# Mutating a minibinder against a gamma-butyrobetaine hydroxylase-like domain

The target was the gamma-butyrobetaine hydroxylase-like N-terminal domain-containing protein from Pseudomonadota.

Target sequence: MKIPVDIALHKKSRELELVYEDGPVRLSFEYLRVLSPSAEVQGHSPDEAVLQVGKRLVDITGVQVVGNYAIQFTFSDGHDSGIYSWDYLEKLVNERDVLWQQYLDDLAKNGASREPNDPANKPFEEKAAKLKPAHHCSHS

Starting binder: SEVYVPQQYIINIIEKELEKMKKNGGEVEFIAQLMRMVKRMIKRAHKNLRKVKDKELRRTFRKEIKQLKKLYKRLKKLYKKEKAKQ

Folding the sequences together gives this model.
């Protein structure tokens, strides 16, 4: 069982501090945002994942512990549907370098970027917007 | 600036685990892990207490430290009991 004994948001550096029994680690707000466990990001299967773009400067504006098993963040771009279990946070800590590099590779492969207001991001921002609260995809 | 996240969730988890182990027995290494977590929580609470000037928040940290010290003693008692079974 690896559960943080203290959690702090560092707004100036845009980092989450997770203090474990064996010491502190830091995860950027951007990393948390682009790897959100929300279905809006991950889909219902790995091939349905939605590339998150333009999140370099994202902030966390709210934090709530969910029951005793997870934490929920409210991000400055309005994303609040990710429930980060303690196990998922541990994964994010342990696999940070690999997952972050994979994200950067996915951006490059798709011609997208971390920069807010990058015109190249527009198609991906529009795709992400269509997946938010949509229960039906009846379009003509 | 820092945003404080309430630590009651971890206290609740540790108390639940302690009660399970009192009924069913527990692994010595797991009890030792919980004891180390509580020690870390006490250390962090003292550190936070030195930073905070708000009177109500300081009272909350002092109450949490007292609760955590009692929890540590309960865990230590169980640790000794389970260790003696080995």
């Amino acid at each position: 069982m690896k559960i943080p004994v203290d959690i702090a948001l560092h707004k100036k550096s845009r980092e989450l501090e997770l203090v474990y029994e064996d010491g502190p680690v830091r995860l950027s707000f951007e990393y948390l945002r682009v790897l959100s466990p929300s279905a809006e990001v991950q889909g219902h299967s790995p091939d349905e994942a939605v590339l998150q773009v333009g999140k370099r400067l994202v902030d966390i504006t709210g934090v709530q512990v969910v029951g005793n098993y997870a934490i929920q963040f409210t991000f400055s771009d309005g994303h609040d549907s990710g429930i980060y279990s303690w196990d998922y946070l541990e994964k994010l800590v342990n696999e940070r370098d690999v997952l972050w590099q994979q994200y950067l590779d996915d951006l490059a492969k798709n011609g997208a970027s971390r920069e807010p207001n990058d015109p190249a991001n527009k198609p991906f921002e529009e795709k992400a917007a269509k997946l938010k609260p949509a229960h039906h995809c009846s379009h003509s | 600036s820092e945003v404080y996240v309430p630590q009651q969730y971890i206290i609740n988890i540790i108390e639940k685990e302690l009660e399970k182990m009192k009924k069913n027995g527990g692994e010595v290494e797991f009890i030792a892990q919980l004891m180390r977590m509580v020690k870390r929580m006490i250390k962090r609470a003292h550190k936070n207490l030195r930073k905070v000037k708000d009177k109500e928040l300081r009272r909350t940290f002092r109450k949490e430290i007292k609760q955590l010290k009692k929890l540590y003693k309960r865990l230590k008692k169980l640790y000794k009991k389970e260790k003696a079974k080995q």

All structures and outcomes here came from computational prediction, and none was measured in a laboratory.

## M37F and N48L

Both mutations fell in the binder's second helix, where Met37 rested against target Val5 and Glu21, and Asn48 grazed target Asp6. The mutant underperformed the starting design in silico by a wide margin.

It could not be placed reliably on the target. A rigid phenyl ring may not have fitted where flexible methionine did, although N48L could have shared the blame. The starting design remained the incumbent.

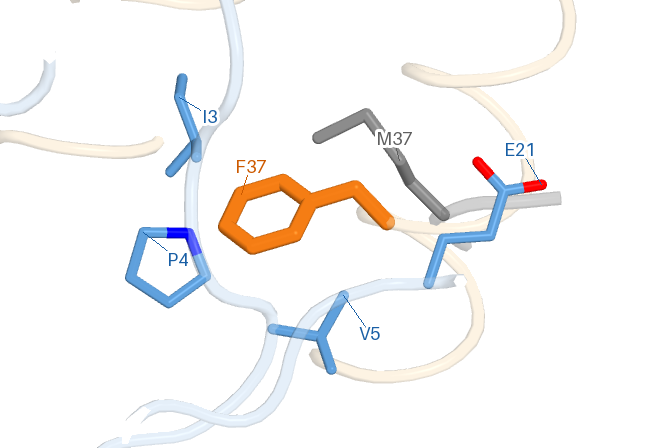
M37F is shown with the old side chain in gray, the new one in orange, and target Ile3, Pro4, Val5 and Glu21 in blue. Throughout, dashed lines are the polar contacts of just the one model drawn; the description keeps to bonds found in a majority of the models.

## K16E

K16E reversed a charge in the binder's first helix, where Lys16 had no lasting contact with the target. This mutant outperformed the incumbent in silico and replaced it.

Glu16 made no consistent contact either, so direct interactions did not explain the gain. One possibility is that an acidic residue eased repulsion within this lysine-rich binder.

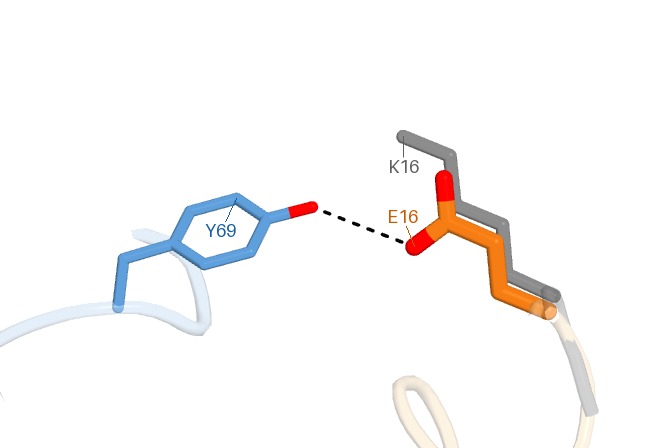
K16E is shown with target Tyr69.

## V5F and I10Y

Aromatic rings replaced two aliphatic side chains. Val5, in the binder's strand, had touched target Ile7, while Ile10, in its first helix, had leaned on target Ile3. In silico, the pair severely underperformed the incumbent and was dropped.

No dependable binding arrangement emerged. Crowding was a plausible cause, since both residues grew, but their effects could not be separated.

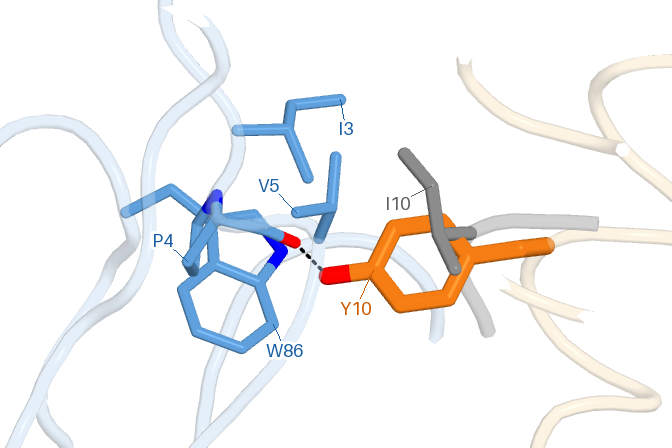
I10Y is shown with target Ile3, Pro4, Val5 and Trp86.

## I13A and E16R

In the binder's first helix, I13A shortened a side chain that met target Ile3 and Asn68, and E16R restored positive charge at a position with no regular partner. The result greatly underperformed in silico, leaving the incumbent in place.

The predicted complex was too uncertain to interpret. Alanine probably gave up useful hydrophobic surface, while arginine may have undone the benefit of K16E.

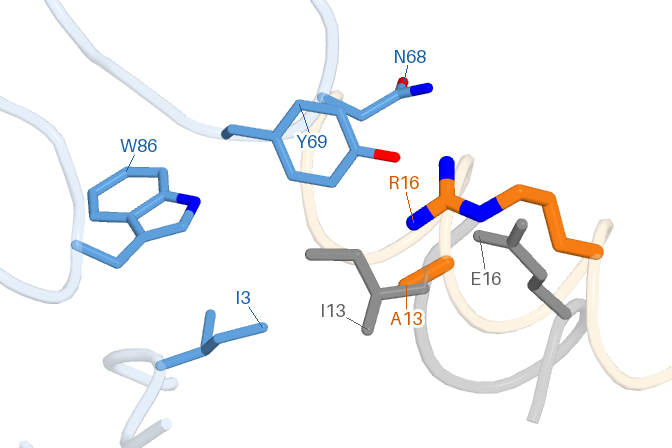
I13A and E16R are shown with target Ile3, Asn68, Tyr69 and Trp86.

## Q7F and I10A

Gln7, in the loop after the binder's strand, had hydrogen-bonded to the backbone of target Val5, and binder Ile10 had contacted target Ile3. With Q7F and I10A, the mutant outperformed the incumbent in silico by a large margin, and both mutations were carried forward.

Phe7 lay against target Val5 and Asp6, while Ala10 only brushed target Ile3 and Pro4. Nearby, binder Tyr9 gained contacts with target Pro4 and Asn68, and binder Ile13 reached target Tyr69. A smaller residue at position 10 may have let the helix settle closer, though neither mutation was tested alone.

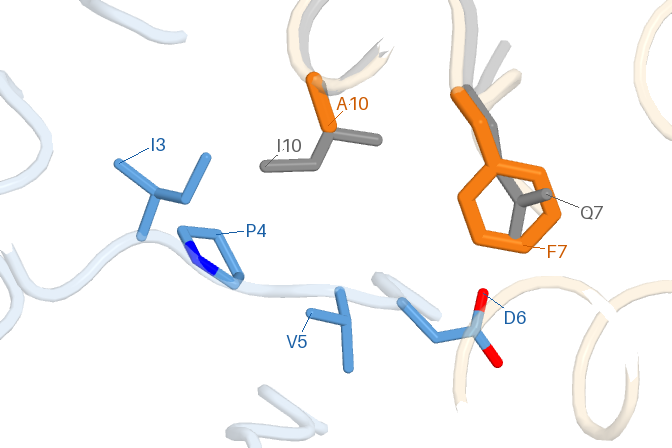
Q7F and I10A are shown with target Ile3, Pro4, Val5 and Asp6.

## R44M

R44M removed a charge from the binder's second helix, where Arg44 lay against target Asp6 and formed salt bridges with it and target Glu17. The mutant roughly matched the incumbent in silico and was not kept.

Met44 still touched target Asp6, without the salt bridges. These apparently added little net benefit, as often happens when charged groups can interact with water instead.

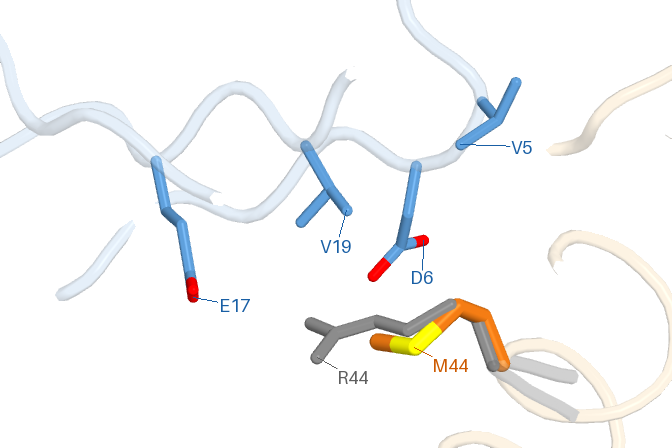
R44M is shown with target Val5, Asp6, Glu17 and Val19.

## R40P

One turn earlier in that helix, proline replaced Arg40, which had contacted target Val5 and hydrogen-bonded to the backbone of target Glu21. R40P underperformed heavily in silico and was discarded.

Pro40 had no persistent partner, and binder Ser1, Glu2 and Val3 lost interactions with target Lys11, His10 and Leu9, respectively. Proline lacks the amide hydrogen that a helix needs, so a distorted helix may have shifted even the binder's strand.

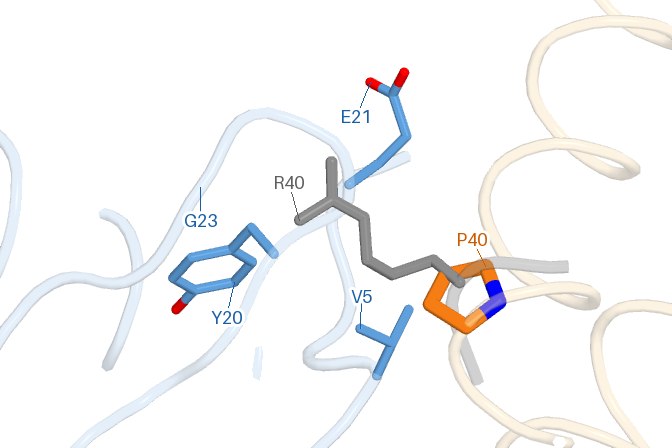
R40P is shown with target Val5, Tyr20, Glu21 and Gly23.

## I13Y and Q33N

I13Y enlarged a first-helix residue nestled among target Met1, Ile3, Asn68 and Tyr69, and Q33N shortened a second-helix residue that skimmed target Met1 and Glu21. Together they underperformed in silico, and the incumbent stood.

Tyr13 kept only target Met1 and Ile3, Asn33 grazed target Glu21, and binder Glu17 lost touch with target Met1. Taken with the I13A mutant, this suggested a site sized for isoleucine, although both tests included a second mutation.

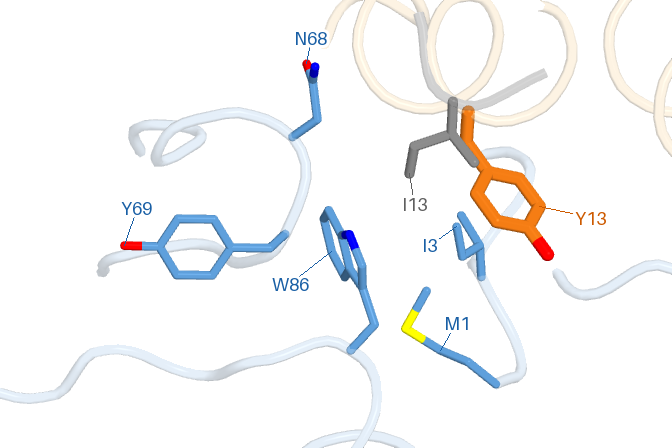
I13Y is shown with target Met1, Ile3, Asn68, Tyr69 and Trp86.

## N12D and R44I

N12D charged a first-helix residue that touched and hydrogen-bonded to target Asn68, while R44I removed the arginine paired with target Asp6 and Glu17. This mutant was rejected after it greatly underperformed in silico.

Asp12 lost the hydrogen bond and scarcely reached target Asn68, while Ile44 still met target Asp6. Binder Ser1 and Val5 lost backbone bonds to target Lys11 and Ile7, and binder Tyr4 left target Ala8. Because R44M had been tolerated, missing salt bridges alone were an unlikely cause. The change at position 12, or the branched shape of Ile44, seemed more likely.

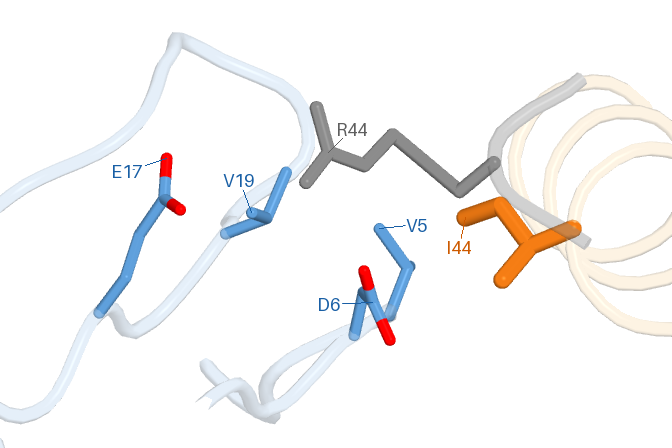
R44I is shown with target Val5, Asp6, Glu17 and Val19.

## A10W

A10W put the largest side chain into the binder's first helix, where alanine had lightly touched target Ile3 and Pro4. In silico it underperformed the incumbent by a long way, so Ala10 stayed.

The mutant had no trustworthy placement on the target. Along with the I10Y and I10A mutants, this pointed to limited room at position 10. Light contact does not necessarily mean there is a cavity to fill.

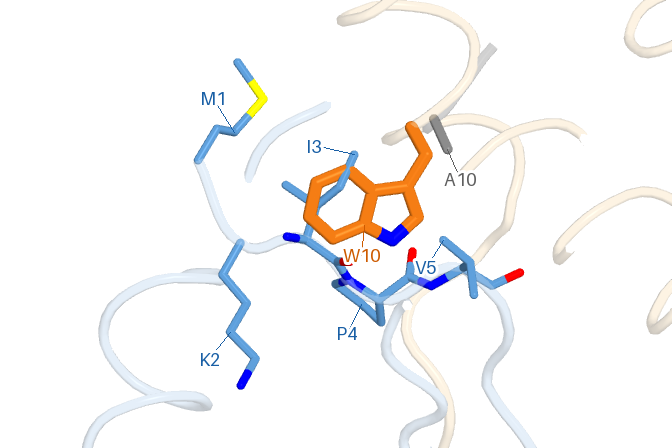
A10W, laid onto the earlier design's pose, is shown with target Met1, Lys2, Ile3, Pro4 and Val5.

## F7I and R40L

F7I replaced the binder's loop ring beside target Val5 and Asp6, and R40L replaced the arginine that met target Val5 and the backbone of target Glu21. The combination outperformed in silico and became the incumbent.

Binder Ile7 made only glancing contact with the ring's former partners. Leu40 gave up the hydrogen bond but lay against target Val5 and Glu21. Leucine favors helices and may have covered this patch better, though F7I could also have contributed.

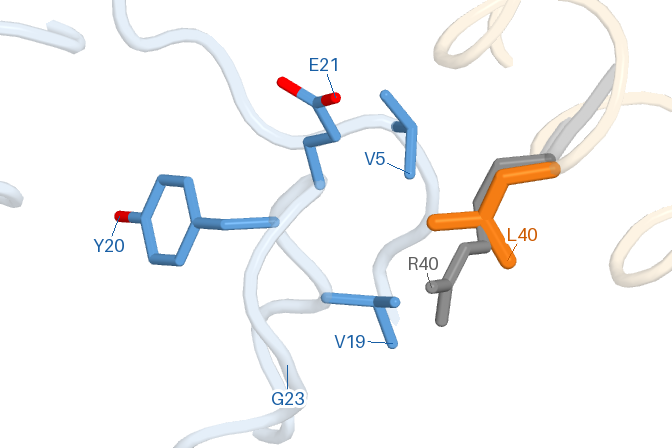
R40L is shown with target Val5, Val19, Tyr20, Glu21 and Gly23.

## V5Y and L40K

Binder Val5 shared a backbone hydrogen bond with target Ile7 and touched both it and target Val63, while binder Leu40 covered target Val5 and Glu21. The mutant carrying V5Y and L40K underperformed in silico and was set aside.

Both positions kept their contacts. Tyr5 added target Leu9, and Lys40 bonded to the backbones of target Tyr20 and Glu21. However, binder Val3 lost its packing against target Leu9 and Lys11, and binder Arg44 lost its salt bridge to target Glu17. Tyrosine may have displaced its strand neighbor, or lysine may have suited the patch less well than leucine.

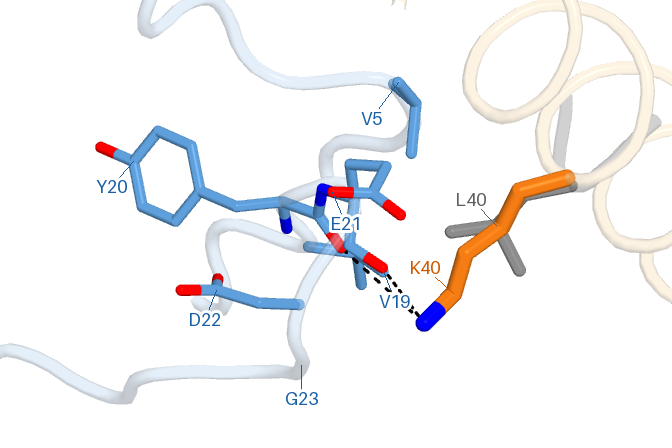
L40K is shown with target Val5, Val19, Tyr20, Glu21, Asp22 and Gly23.

## E19K and A32E

These mutations altered charges in the binder's first and second helices, at positions without regular target contact. The mutant came out about level in silico, and the incumbent was retained.

Neither new residue engaged the target, which probably explained the tolerance.

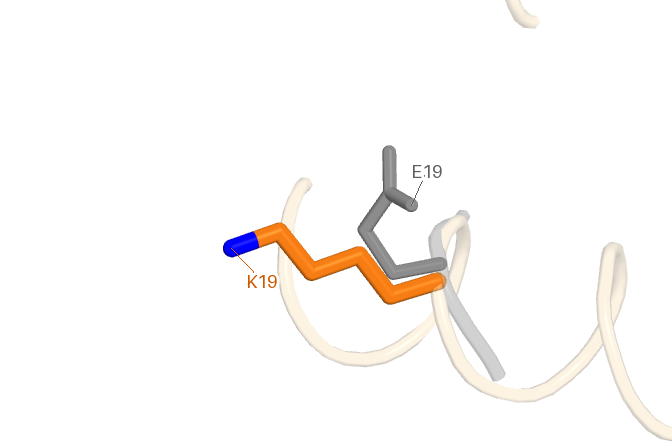
E19K is shown with no target residue close enough to draw.

## Q33M and L40I

In the binder's second helix, Q33M changed a residue at the fringe of target Met1 and Glu21, and L40I reshaped the side chain over target Val5 and Glu21. In silico there was little difference from the incumbent, and neither was adopted.

Met33 found no stable partner, while Ile40 preserved leucine's contacts. Position 40 appeared to accept either aliphatic shape.

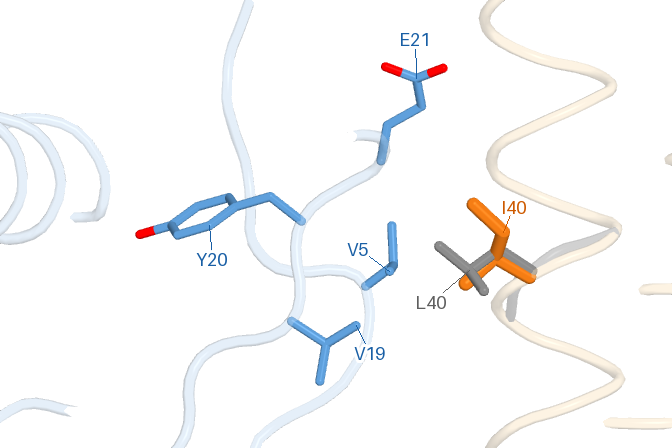
L40I is shown with target Val5, Val19, Tyr20 and Glu21.

## I7Q and N24Y

I7Q returned glutamine to the binder's loop, where isoleucine had brushed target Val5 and Asp6, and N24Y changed a first-helix residue with no sustained contact. The mutant performed on a par with the incumbent in silico and did not replace it.

Gln7 hydrogen-bonded to target Asp6, and Tyr24 stayed unengaged. This hinted that the earlier paired gains owed more to I10A and R40L than to position 7.

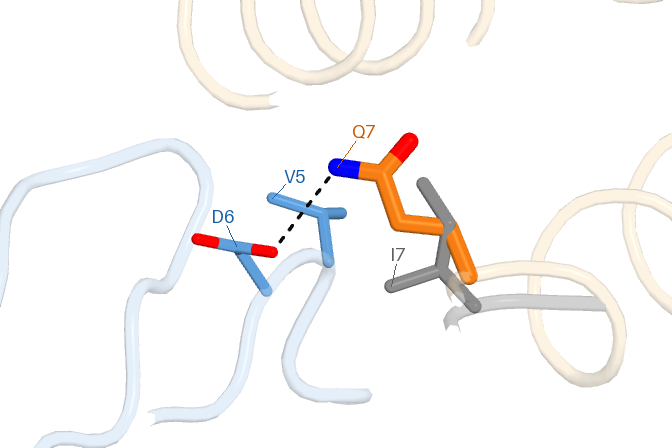
I7Q is shown with target Val5 and Asp6.

## I7L and M37I

I7L altered the same lightly engaged loop residue, while M37I replaced the second-helix methionine lying across target Ile3, Val5 and Glu21. The pair sharply underperformed in silico and was not carried forward.

Leu7 contacted target Val5, Asp6 and Ile7, but Ile37 hardly reached methionine's partners. Binder Ile14 and Glu16 gained contacts with target Ile3 and Tyr69, respectively. Meanwhile, binder Tyr9 lost its hydrogen bond to target Pro4, and both it and binder Ile13 left target Asn68. Shorter, branched Ile37 may have changed how the helices sat, although Leu7 could also have shifted them.

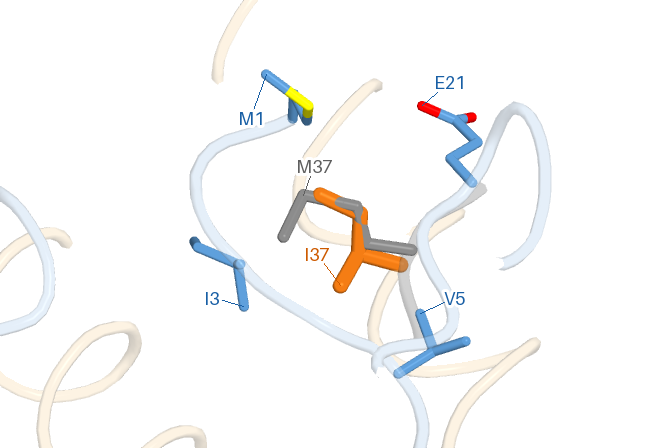
M37I is shown with target Met1, Ile3, Val5 and Glu21.

## The design with Q7I, I10A, K16E and R40L

The best design was the incumbent established by F7I and R40L, which far outperformed the starting binder in silico and had a confidently predicted interface.

Final sequence: SEVYVPIQYAINIIEEELEKMKKNGGEVEFIAQLMRMVKLMIKRAHKNLRKVKDKELRRTFRKEIKQLKKLYKRLKKLYKKEKAKQ

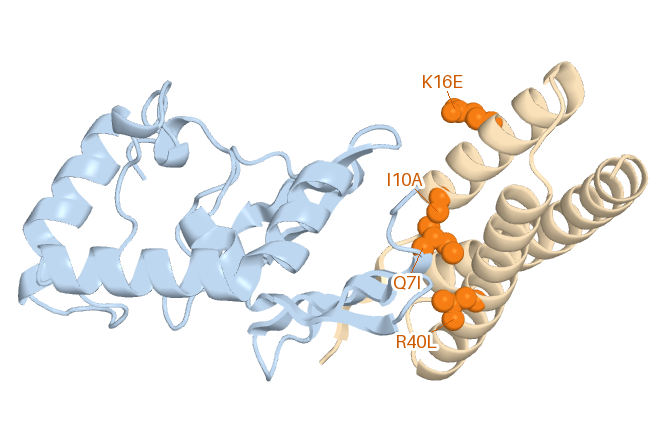
The final complex is shown with the target in pale blue, the binder in pale orange, and side chains that differ from the start as orange spheres.

## What this target wants from a binder

The predictions favored a binder strand paired with the target's, with backbone hydrogen bonds from binder Ser1, Val3 and Val5 to target Lys11, Leu9 and Ile7. Compact valine appeared to suit binder position 5.

In the binder's first helix, the favored arrangement had small Ala10 beside Tyr9, which bonded to the backbone of target Pro4 and contacted target Ile7, Val65, Asn68 and Trp86, though Tyr9 itself was never varied. It also kept a neutral amide at position 12 for target Asn68, and isoleucine at 13 for target Met1, Ile3, Asn68 and Tyr69. Glutamate was preferred at 16, and in the final model it hydrogen-bonded to target Tyr69.

In the second helix, the predictions favored flexible Met37 and an aliphatic residue at 40 over target Val5 and Glu21. Binder Arg36 and Arg44 supplied salt bridges, although methionine served about as well at 44. Binder positions 7, 19, 24, 32 and 33 seemed more permissive.

The predictions argued most directly against bulk at binder position 10 and proline at 40. Paired mutations also cautioned against aromatics at 5, aspartate at 12, much smaller or larger residues at 13, and rings or branching at 37.